The starting design is a 64-residue minibinder that rests two helices against its target, the sugar-processing enzyme D-ribose pyranase.

Target sequence: MKRRGILHPELSAHLARLGHTDTFVIGDCGLPIPPGVARVDLAVTLGVPGFAEVTDSILAEIEVEAAVIAAEAAGSPAGEVLRARFPGAASVAHEEFKQLTAQARFVVRTGETTPFSNVIVRCGVPF

Starting binder sequence: NHLSPEERERKRLEREYYEEDLRYAIDQKNYVINRDGGGEESIKIIKALSKEIASALDKLEALA

Modelled complex:
Amino acid sequence: MKRRGILHPELSAHLARLGHTDTFVIGDCGLPIPPGVARVDLAVTLGVPGFAEVTDSILAEIEVEAAVIAAEAAGSPAGEVLRARFPGAASVAHEEFKQLTAQARFVVRTGETTPFSNVIVRCGVPF
Amino acid sequence: NHLSPEERERKRLEREYYEEDLRYAIDQKNYVINRDGGGEESIKIIKALSKEIASALDKLEALA
Repeated sequence: MKRRGILHPELSAHLARLGHTDTFVIGDCGLPIPPGVARVDLAVTLGVPGFAEVTDSILAEIEVEAAVIAAEAAGSPAGEVLRARFPGAASVAHEEFKQLTAQARFVVRTGETTPFSNVIVRCGVPF
Repeated sequence: NHLSPEERERKRLEREYYEEDLRYAIDQKNYVINRDGGGEESIKIIKALSKEIASALDKLEALA
């Protein structure tokens, strides 16, 4: 068994395929996923796994150069979680967030139930 | 008159997406209404989500 890192085979494969400027989404359990965008479904039940713990596991594996969050997150507990992890993230209206999600390589679906717990991540380089 | 198998599958996936979009927008709107009962910022969000609900319904009607 691996000593550390992401154990989920499909999630690991998707992360390994990411190149510079590729985007992906980490989202709550209800986030609509457009047709043609790959789904990595981690949800076991409502609230499990949480958005923060999934995000932290992913951020340990990749370089991030930019992030996008929904402006509506500011009035929700999601805003605090998102700003702690993505302090320079751009805020966009939810409609624009949906449009950008359609361009993502994949969406990671968590069990998170807190509204607006979604982020679009653009990959940087470690060098 | 009829749709190809590929067109029928595309329409099915598109309908499923807008059904999820509708449900998600309704859930978010209910959260905001229940959070603070109608502050100025919440009213703006509720209006935007109501517009998204209407848009999702229009999409579903067009796919019927």

The binder's first helix supplies most of the interface. Its Leu13, Tyr17 and Glu20 lie along a proline-rich target loop running from Pro32 to Pro35. Midway along the helix, Asp21 forms a salt bridge with target Lys98, and Tyr24 hydrogen-bonds to target Asp28 and Asn118. Farther on, binder Gln28, Tyr31 and Val32 meet the target loop carrying Pro115 and Phe116, while binder Arg35 bonds to the backbone of target Gly75. From the second helix, Ile45 touches target Glu72 and Glu52 pairs with target Lys98.

All the structures and binding effects described here come from computation, not from measurement.

## Variant 1: Glu14Leu

The first mutant is Glu14Leu, and its predicted binding is enhanced. Position 14 sits on the first helix at the edge of the interface, where both glutamate and leucine only graze target Pro35. A nonpolar side chain may be a better neighbor for a proline ring than a charged one, but the contacts offer little explanation. Leu14 is carried forward.

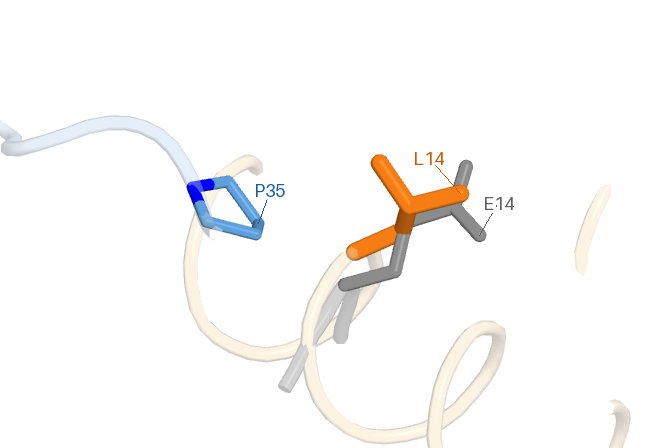
Glu14Leu beside target Pro35, with the old side chain in gray, the new one in orange and the target in blue. Here and below, any dashes link polar atoms that lie close in one sampled model; a bond that most other predictions lack is treated as absent in the text.

## Variant 2: Tyr17Asn and Tyr24Trp

When Tyr17Asn and Tyr24Trp are introduced into the best design so far, predicted binding declines sharply. Binder Tyr17 had covered target Pro32 through Pro35, while Tyr24 combined its hydrogen bonds with packing against target Asp28, Gly30, Leu31, Pro32 and His94. The variant cannot be placed reliably on the target. Asparagine may cover too little of the loop, or tryptophan may be too bulky, but the two effects cannot be separated. Both tyrosines stay.

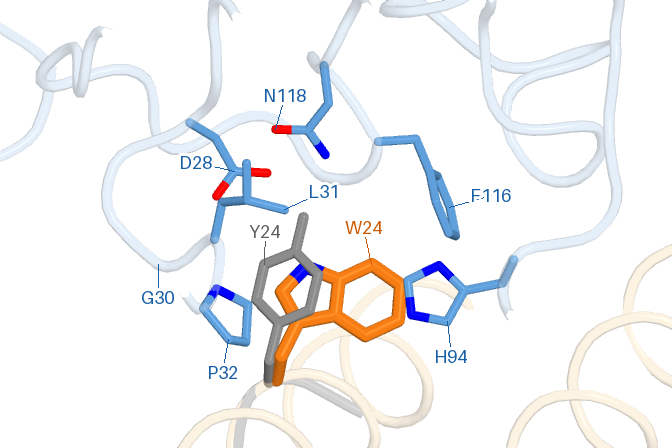
Tyr24Trp laid onto the earlier design's pose, among target Asp28, Gly30, Leu31, Pro32, His94, Phe116 and Asn118.

## Variant 3: Ala25Ile and Glu52Asp

The binder is changed by Ala25Ile and Glu52Asp, and what follows is a gain in modelled binding. On the first helix, Ala25 had no lasting contact, whereas the larger isoleucine reaches target His94. On the second, Asp52 still touches His94 but gives up the salt bridge to target Lys98, and its like-charged neighbor is now target Glu72 instead of Glu95. Binder Asp21 also gains a hydrogen bond to His94. A snugger fit around that histidine is a plausible reason, though neither swap can take the credit alone. Both are kept.

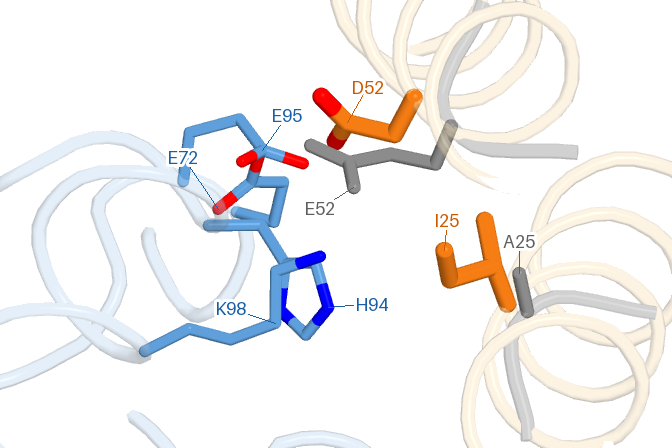
Ala25Ile and Glu52Asp with target Glu72, His94, Glu95 and Lys98.

## Variant 4: Leu13Tyr

In this variant, Leu13Tyr is predicted to make the binder far less sticky toward the target. Leucine and tyrosine both rest against target Pro35, so the contacts do not account for the drop. Perhaps a rigid aromatic ring is awkward to accommodate at this end of the first helix. Leu13 stays.

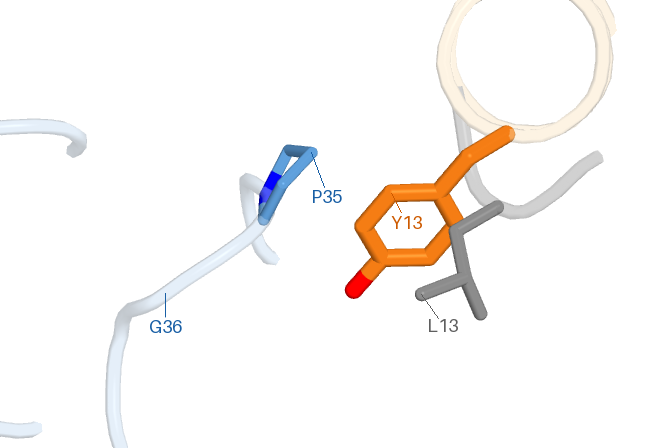
Leu13Tyr beside target Pro35 and Gly36.

## Variant 5: Val32Thr

With the Val32Thr swap, computed binding is preserved. Valine leans on target Phe116, while threonine, similar in shape but more polar, only brushes it. Binder Arg35 meanwhile picks up a contact with target Ser76. Either the valine contact is worth little or the new one offsets its loss. The swap is not adopted.

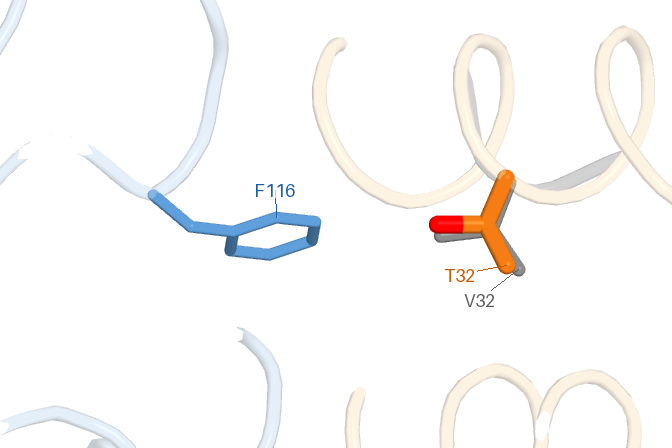
Val32Thr next to target Phe116.

## Variant 6: Asp21Tyr

When Asp21Tyr goes into the best design so far, predicted binding declines. Tyrosine keeps the aspartate's packing against target Pro32 and Lys98 and its hydrogen bond to target His94. It even adds packing against His94, and binder Tyr17 now reaches Lys98. A neutral ring cannot form the salt bridge to Lys98, however, which suggests that charge is worth more here than extra surface. Asp21 is retained.

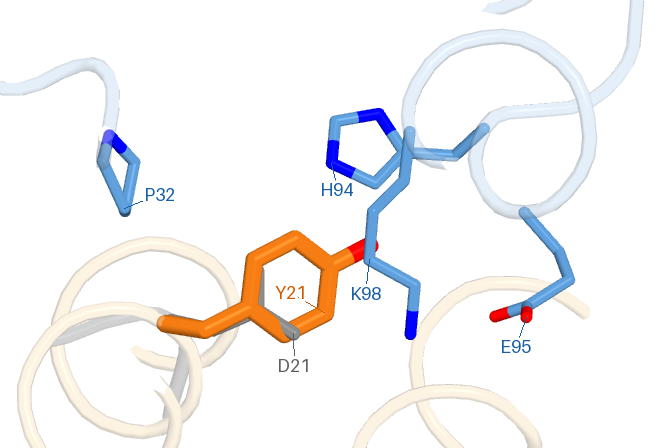
Asp21Tyr with target Pro32, His94, Glu95 and Lys98.

## Variant 7: Leu13Glu

Changing the binder by Leu13Glu has no net effect on modelled binding. Glutamate lies against target Pro35 as leucine does, presumably using the nonpolar stem of its side chain. Set beside the tyrosine result, this suggests that position 13 is more sensitive to shape than to charge. The design keeps leucine.

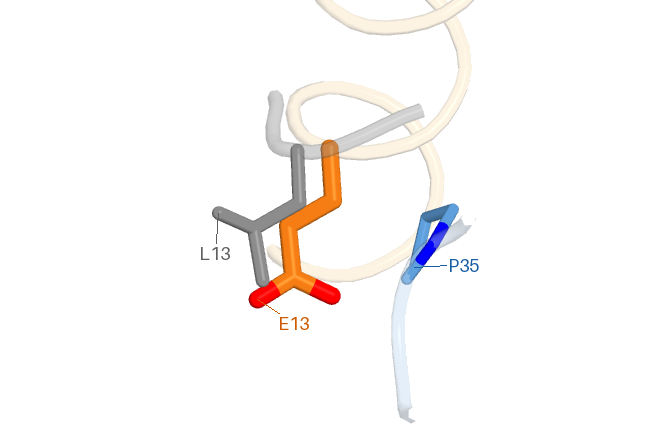
Leu13Glu beside target Pro35.

## Variant 8: Tyr24Val

Here Tyr24Val leaves the binder much less sticky in the prediction. No dependable bound arrangement emerges, so the explanation has to come from what is removed. Valine is probably too short to replace the ring's packing against target Gly30, Leu31, Pro32 and His94, and it has no hydroxyl to offer target Asp28 and Asn118. The swap is dropped.

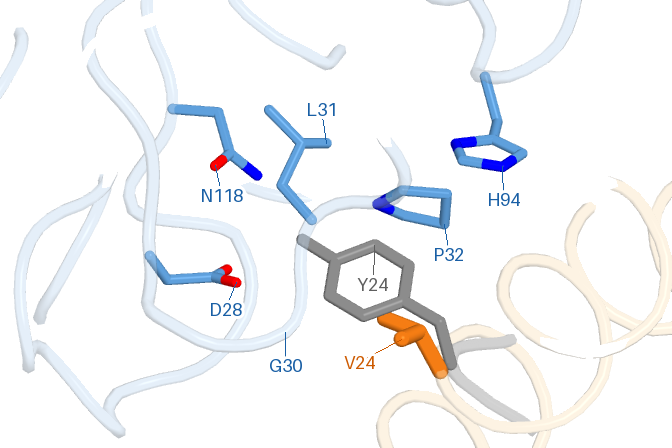
Tyr24Val laid onto the earlier design's pose, with target Asp28, Gly30, Leu31, Pro32, His94 and Asn118.

## Variant 9: Tyr31Leu

The next mutant is Tyr31Leu, and its expected binding is greatly diminished. Late in the first helix, tyrosine spans target Pro115 and Phe116, whereas leucine reaches only Pro115. Binder Gln28 gains a contact with that proline, evidently without making up the difference. Aromatic rings stack well against both proline and phenylalanine, so this loop likely suits a broad, flat partner. Tyr31 stays.

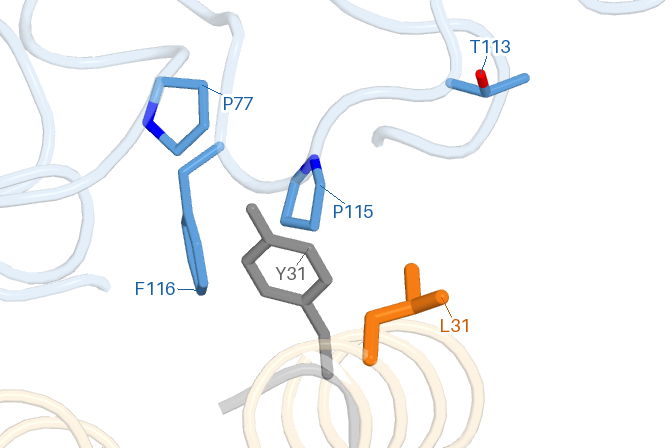
Tyr31Leu with target Pro77, Thr113, Pro115 and Phe116.

## Variant 10: Tyr24Met

When Tyr24Met is introduced, computed binding falls steeply. Methionine is longer and more adaptable than valine, yet the binder again has no trustworthy placement. Hydrophobic reach alone seems a poor substitute for a flat ring that also hydrogen-bonds to target Asp28 and Asn118. Tyrosine is retained.

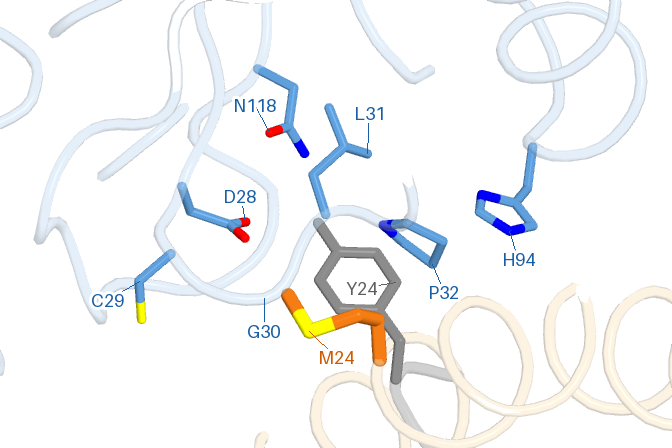
Tyr24Met laid onto the earlier design's pose, near target Asp28 through Pro32, His94 and Asn118.

## Variant 11: Glu20Arg

The binder is changed by Glu20Arg, with no net effect on predicted binding. Glutamate's contact with target Pro32 is lost, and the arginine ends up near another positive charge, target Arg39. Both changes look unfavorable on paper, so position 20 probably bears little of the load. Glu20 remains.

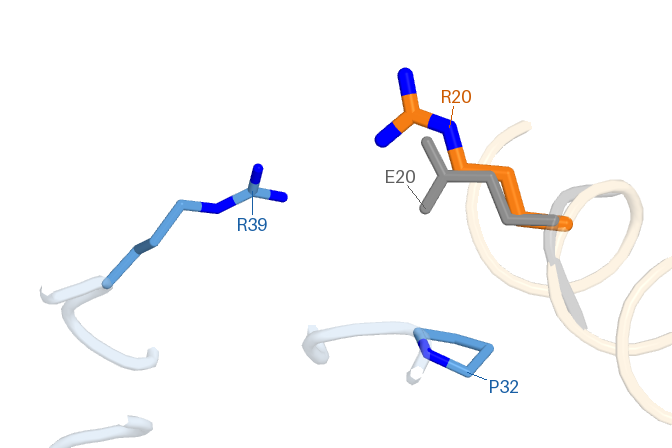
Glu20Arg with target Pro32 and Arg39.

## Variant 12: Ile25Asp

In this variant, Ile25Asp renders the modelled binder less sticky. Aspartate trades isoleucine's packing against target His94 for a hydrogen bond to it and a salt bridge to target Lys98. But binder Asp21, one helical turn away, loses its own bond to His94. The two carboxylates may be competing for the same partners, and pulling a charge out of water has a cost. Ile25 stays.

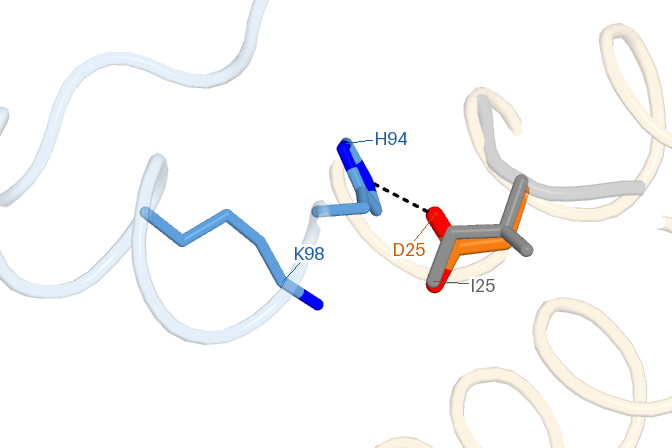
Ile25Asp beside target His94 and Lys98.

## Variant 13: Leu13Tyr and Asp52His

In the double mutant Leu13Tyr and Asp52His, predicted binding is severely diminished. Leu13 had touched target Pro35 and Asp52 had touched target His94, but the new complex is too uncertain to read contacts from. Leu13Tyr was very costly by itself and could explain this result, which leaves the effect of histidine unknown. Neither swap is kept.

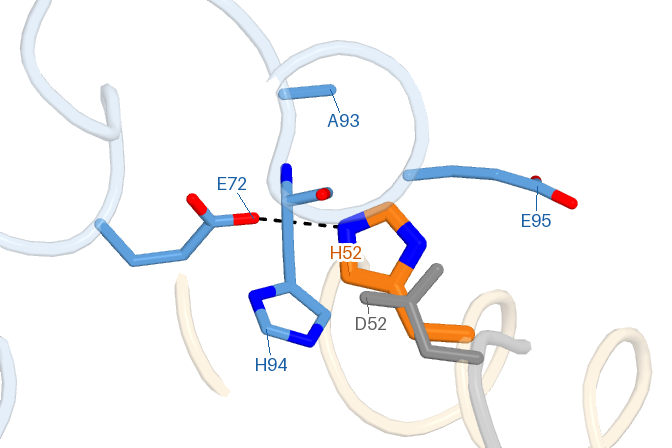
Asp52His with target Glu72, Ala93, His94 and Glu95.

## Variant 14: Gln28Thr

When Gln28Thr enters the best design so far, modelled binding declines. Threonine keeps glutamine's contact with target Phe116 and adds target Pro115. Binder Tyr24 gains a hydrogen bond to the Phe116 backbone, while binder Val32 loses touch with that residue. These contacts do not clearly explain the decline, although threonine's branched side chain is generally less comfortable in a helix. The swap is set aside.

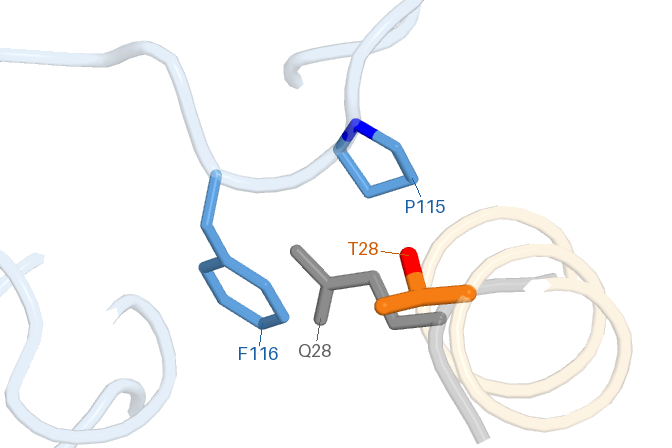
Gln28Thr beside target Pro115 and Phe116.

## Variant 15: Gln28Tyr

The binder is changed by Gln28Tyr, and what follows is a large enhancement of predicted binding. Where glutamine touched only target Phe116, tyrosine packs against Pro115 and Phe116 and extends to target Glu72, Gly75 and Ser76, hydrogen-bonding to their backbone. The likely advantage is a ring that fills the space between two stretches of the target and delivers a hydroxyl to the end of a target helix, where backbone groups often lack partners.

The neighbors adjust too. Binder Tyr24 gains packing and a backbone hydrogen bond with target Phe116, and binder Tyr31 reaches target Pro77, while binder Val32 lets go of Phe116. Tyr28 is carried forward.

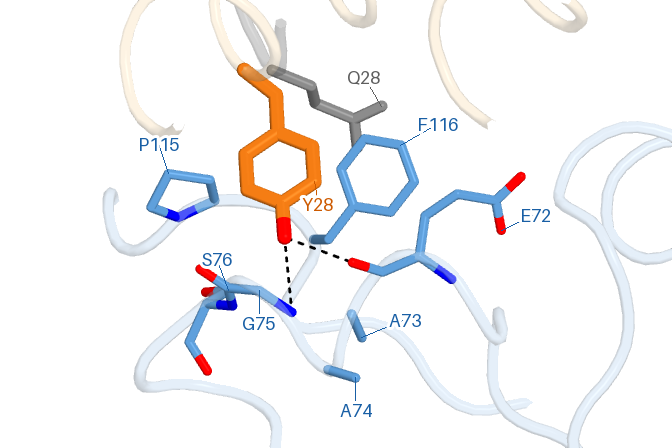
Gln28Tyr with target Glu72 through Ser76, Pro115 and Phe116.

## Variant 16: Tyr24Gln

Here Tyr24Gln is predicted to make the binder far less sticky. The binder adopts a different pose, in which glutamine merely skims target Arg39 and Arg109 and makes none of tyrosine's bonds to target Asp28, Phe116 and Asn118. A polar tip without the ring is apparently not enough to hold this site. Tyr24 stays.

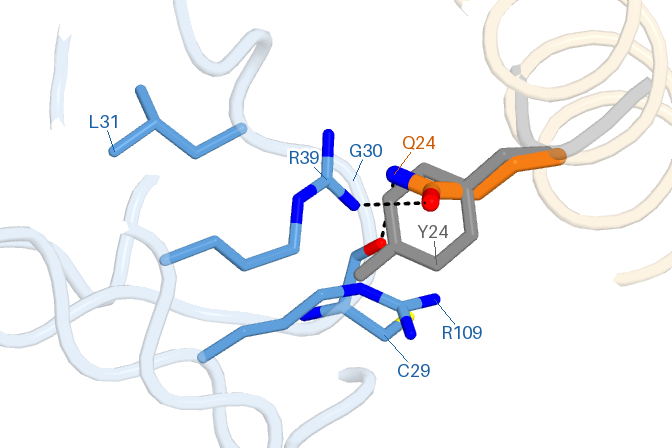
Tyr24Gln with the old binder laid onto the new pose, near target Cys29, Gly30, Leu31, Arg39 and Arg109.

## Variant 17: Asp21Ser and Asp52Glu

With Asp21Ser and Asp52Glu together, computed binding is greatly diminished. Serine loses the salt bridge to target Lys98 and the hydrogen bond to target His94, keeping only a faint contact with target Pro32. Glu52 still meets His94 and bonds to the backbone of target Glu95, but sits near that residue's negative charge. Elsewhere, binder Tyr24 loses its bond to target Phe116, and binder Ile45 leaves target Gly75. Losing the charge at 21 fits the Asp21Tyr result, though either swap could contribute. Both are dropped.

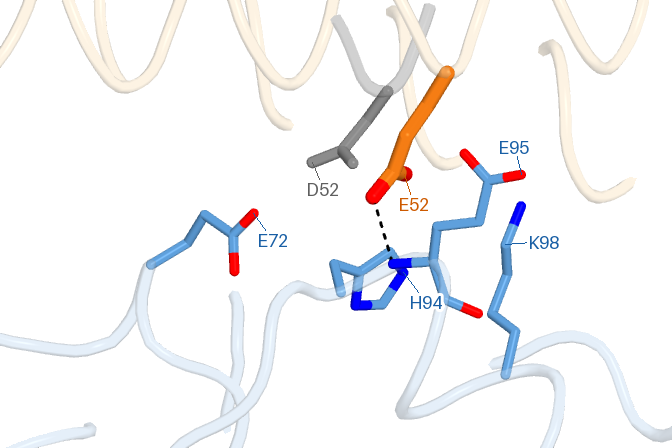
Asp52Glu with target Glu72, His94, Glu95 and Lys98.

## Variant 18: Glu20Trp and Arg35Gln

When Glu20Trp and Arg35Gln are introduced, predicted binding holds steady. Glutamate touched only target Pro32, whereas tryptophan spreads over target Gly30 through Ile33 and bonds to the Gly30 backbone. At the far end of the helix, glutamine gives up arginine's bond to target Gly75 and finds no stable partner. A gain and a loss may cancel, or both may be minor. Neither swap is adopted.

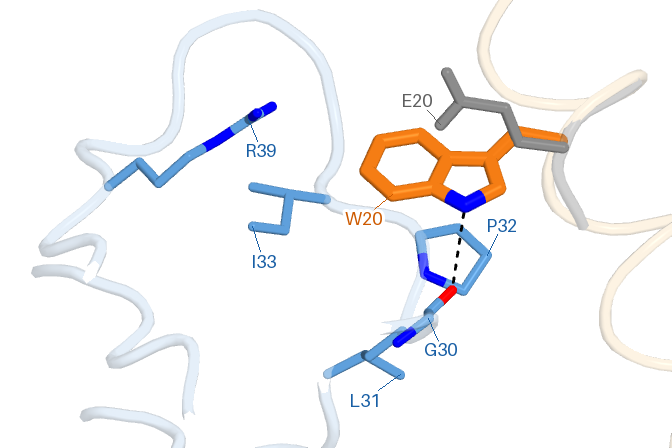
Glu20Trp with target Gly30, Leu31, Pro32, Ile33 and Arg39.

## Variant 19: Ile45Thr

Changing the binder by Ile45Thr brings no net change in expected binding. On the second helix, the smaller threonine keeps isoleucine's contact with target Gly75 but loses the one with target Glu72, which suggests that this packing contributes little. Ile45 remains.

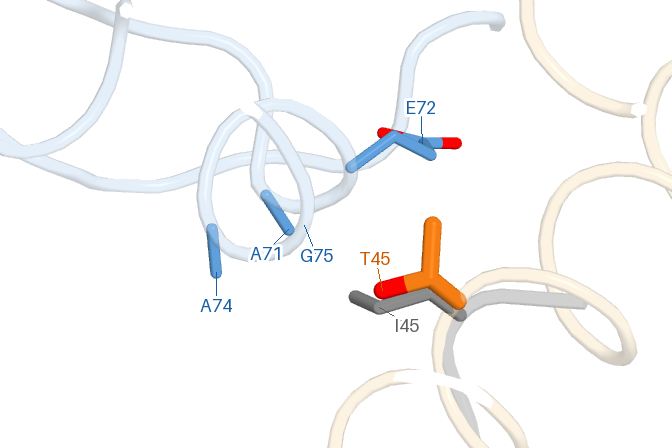
Ile45Thr with target Ala71, Glu72, Ala74 and Gly75.

## What this target wants from a binder

The best design overall is variant 15, which carries Glu14Leu, Ala25Ile, Gln28Tyr and Glu52Asp. It is predicted to bind far better than the starting design, and its interface is modelled with confidence.

Final binder sequence: NHLSPEERERKRLLREYYEEDLRYIIDYKNYVINRDGGGEESIKIIKALSKDIASALDKLEALA

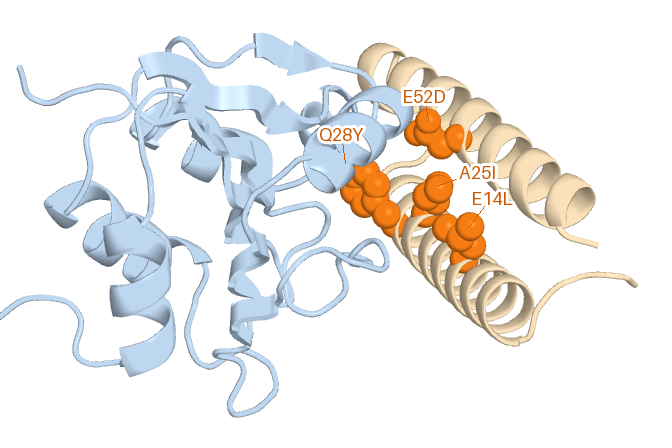
The whole final complex, with the target in pale blue, the binder in pale orange and the side chains that differ from the start as orange spheres.

The predictions favor a row of tyrosines along one face of the binder's first helix. Tyr24 lays its ring against target Gly30 through Pro32 while bonding to target Asp28 and Asn118. Tyr28 links the target's Pro115 and Phe116 to its backbone around Gly75, and Tyr31 covers target Pro77 and Pro115. Binder Tyr17 lines the proline-rich loop, although it is never tested alone.

Around target His94 and Lys98, the predictions favor aspartate at binder position 21 beside a nonpolar isoleucine at 25, with Asp52 supported only as part of a paired swap. Leucine is preferred to glutamate at 14. Binder positions 20, 32, 35 and 45 look more forgiving, at least for the swaps tried.

The changes to avoid, by the same predictions, are replacing Tyr24 with an aliphatic or amide side chain, trading Tyr31 for leucine, removing the charge at 21, adding a second acid at 25, and placing threonine at 28 or tyrosine at 13. Extra contacts alone do not ensure better predicted binding, so each side chain has to be judged together with what it does to its neighbors.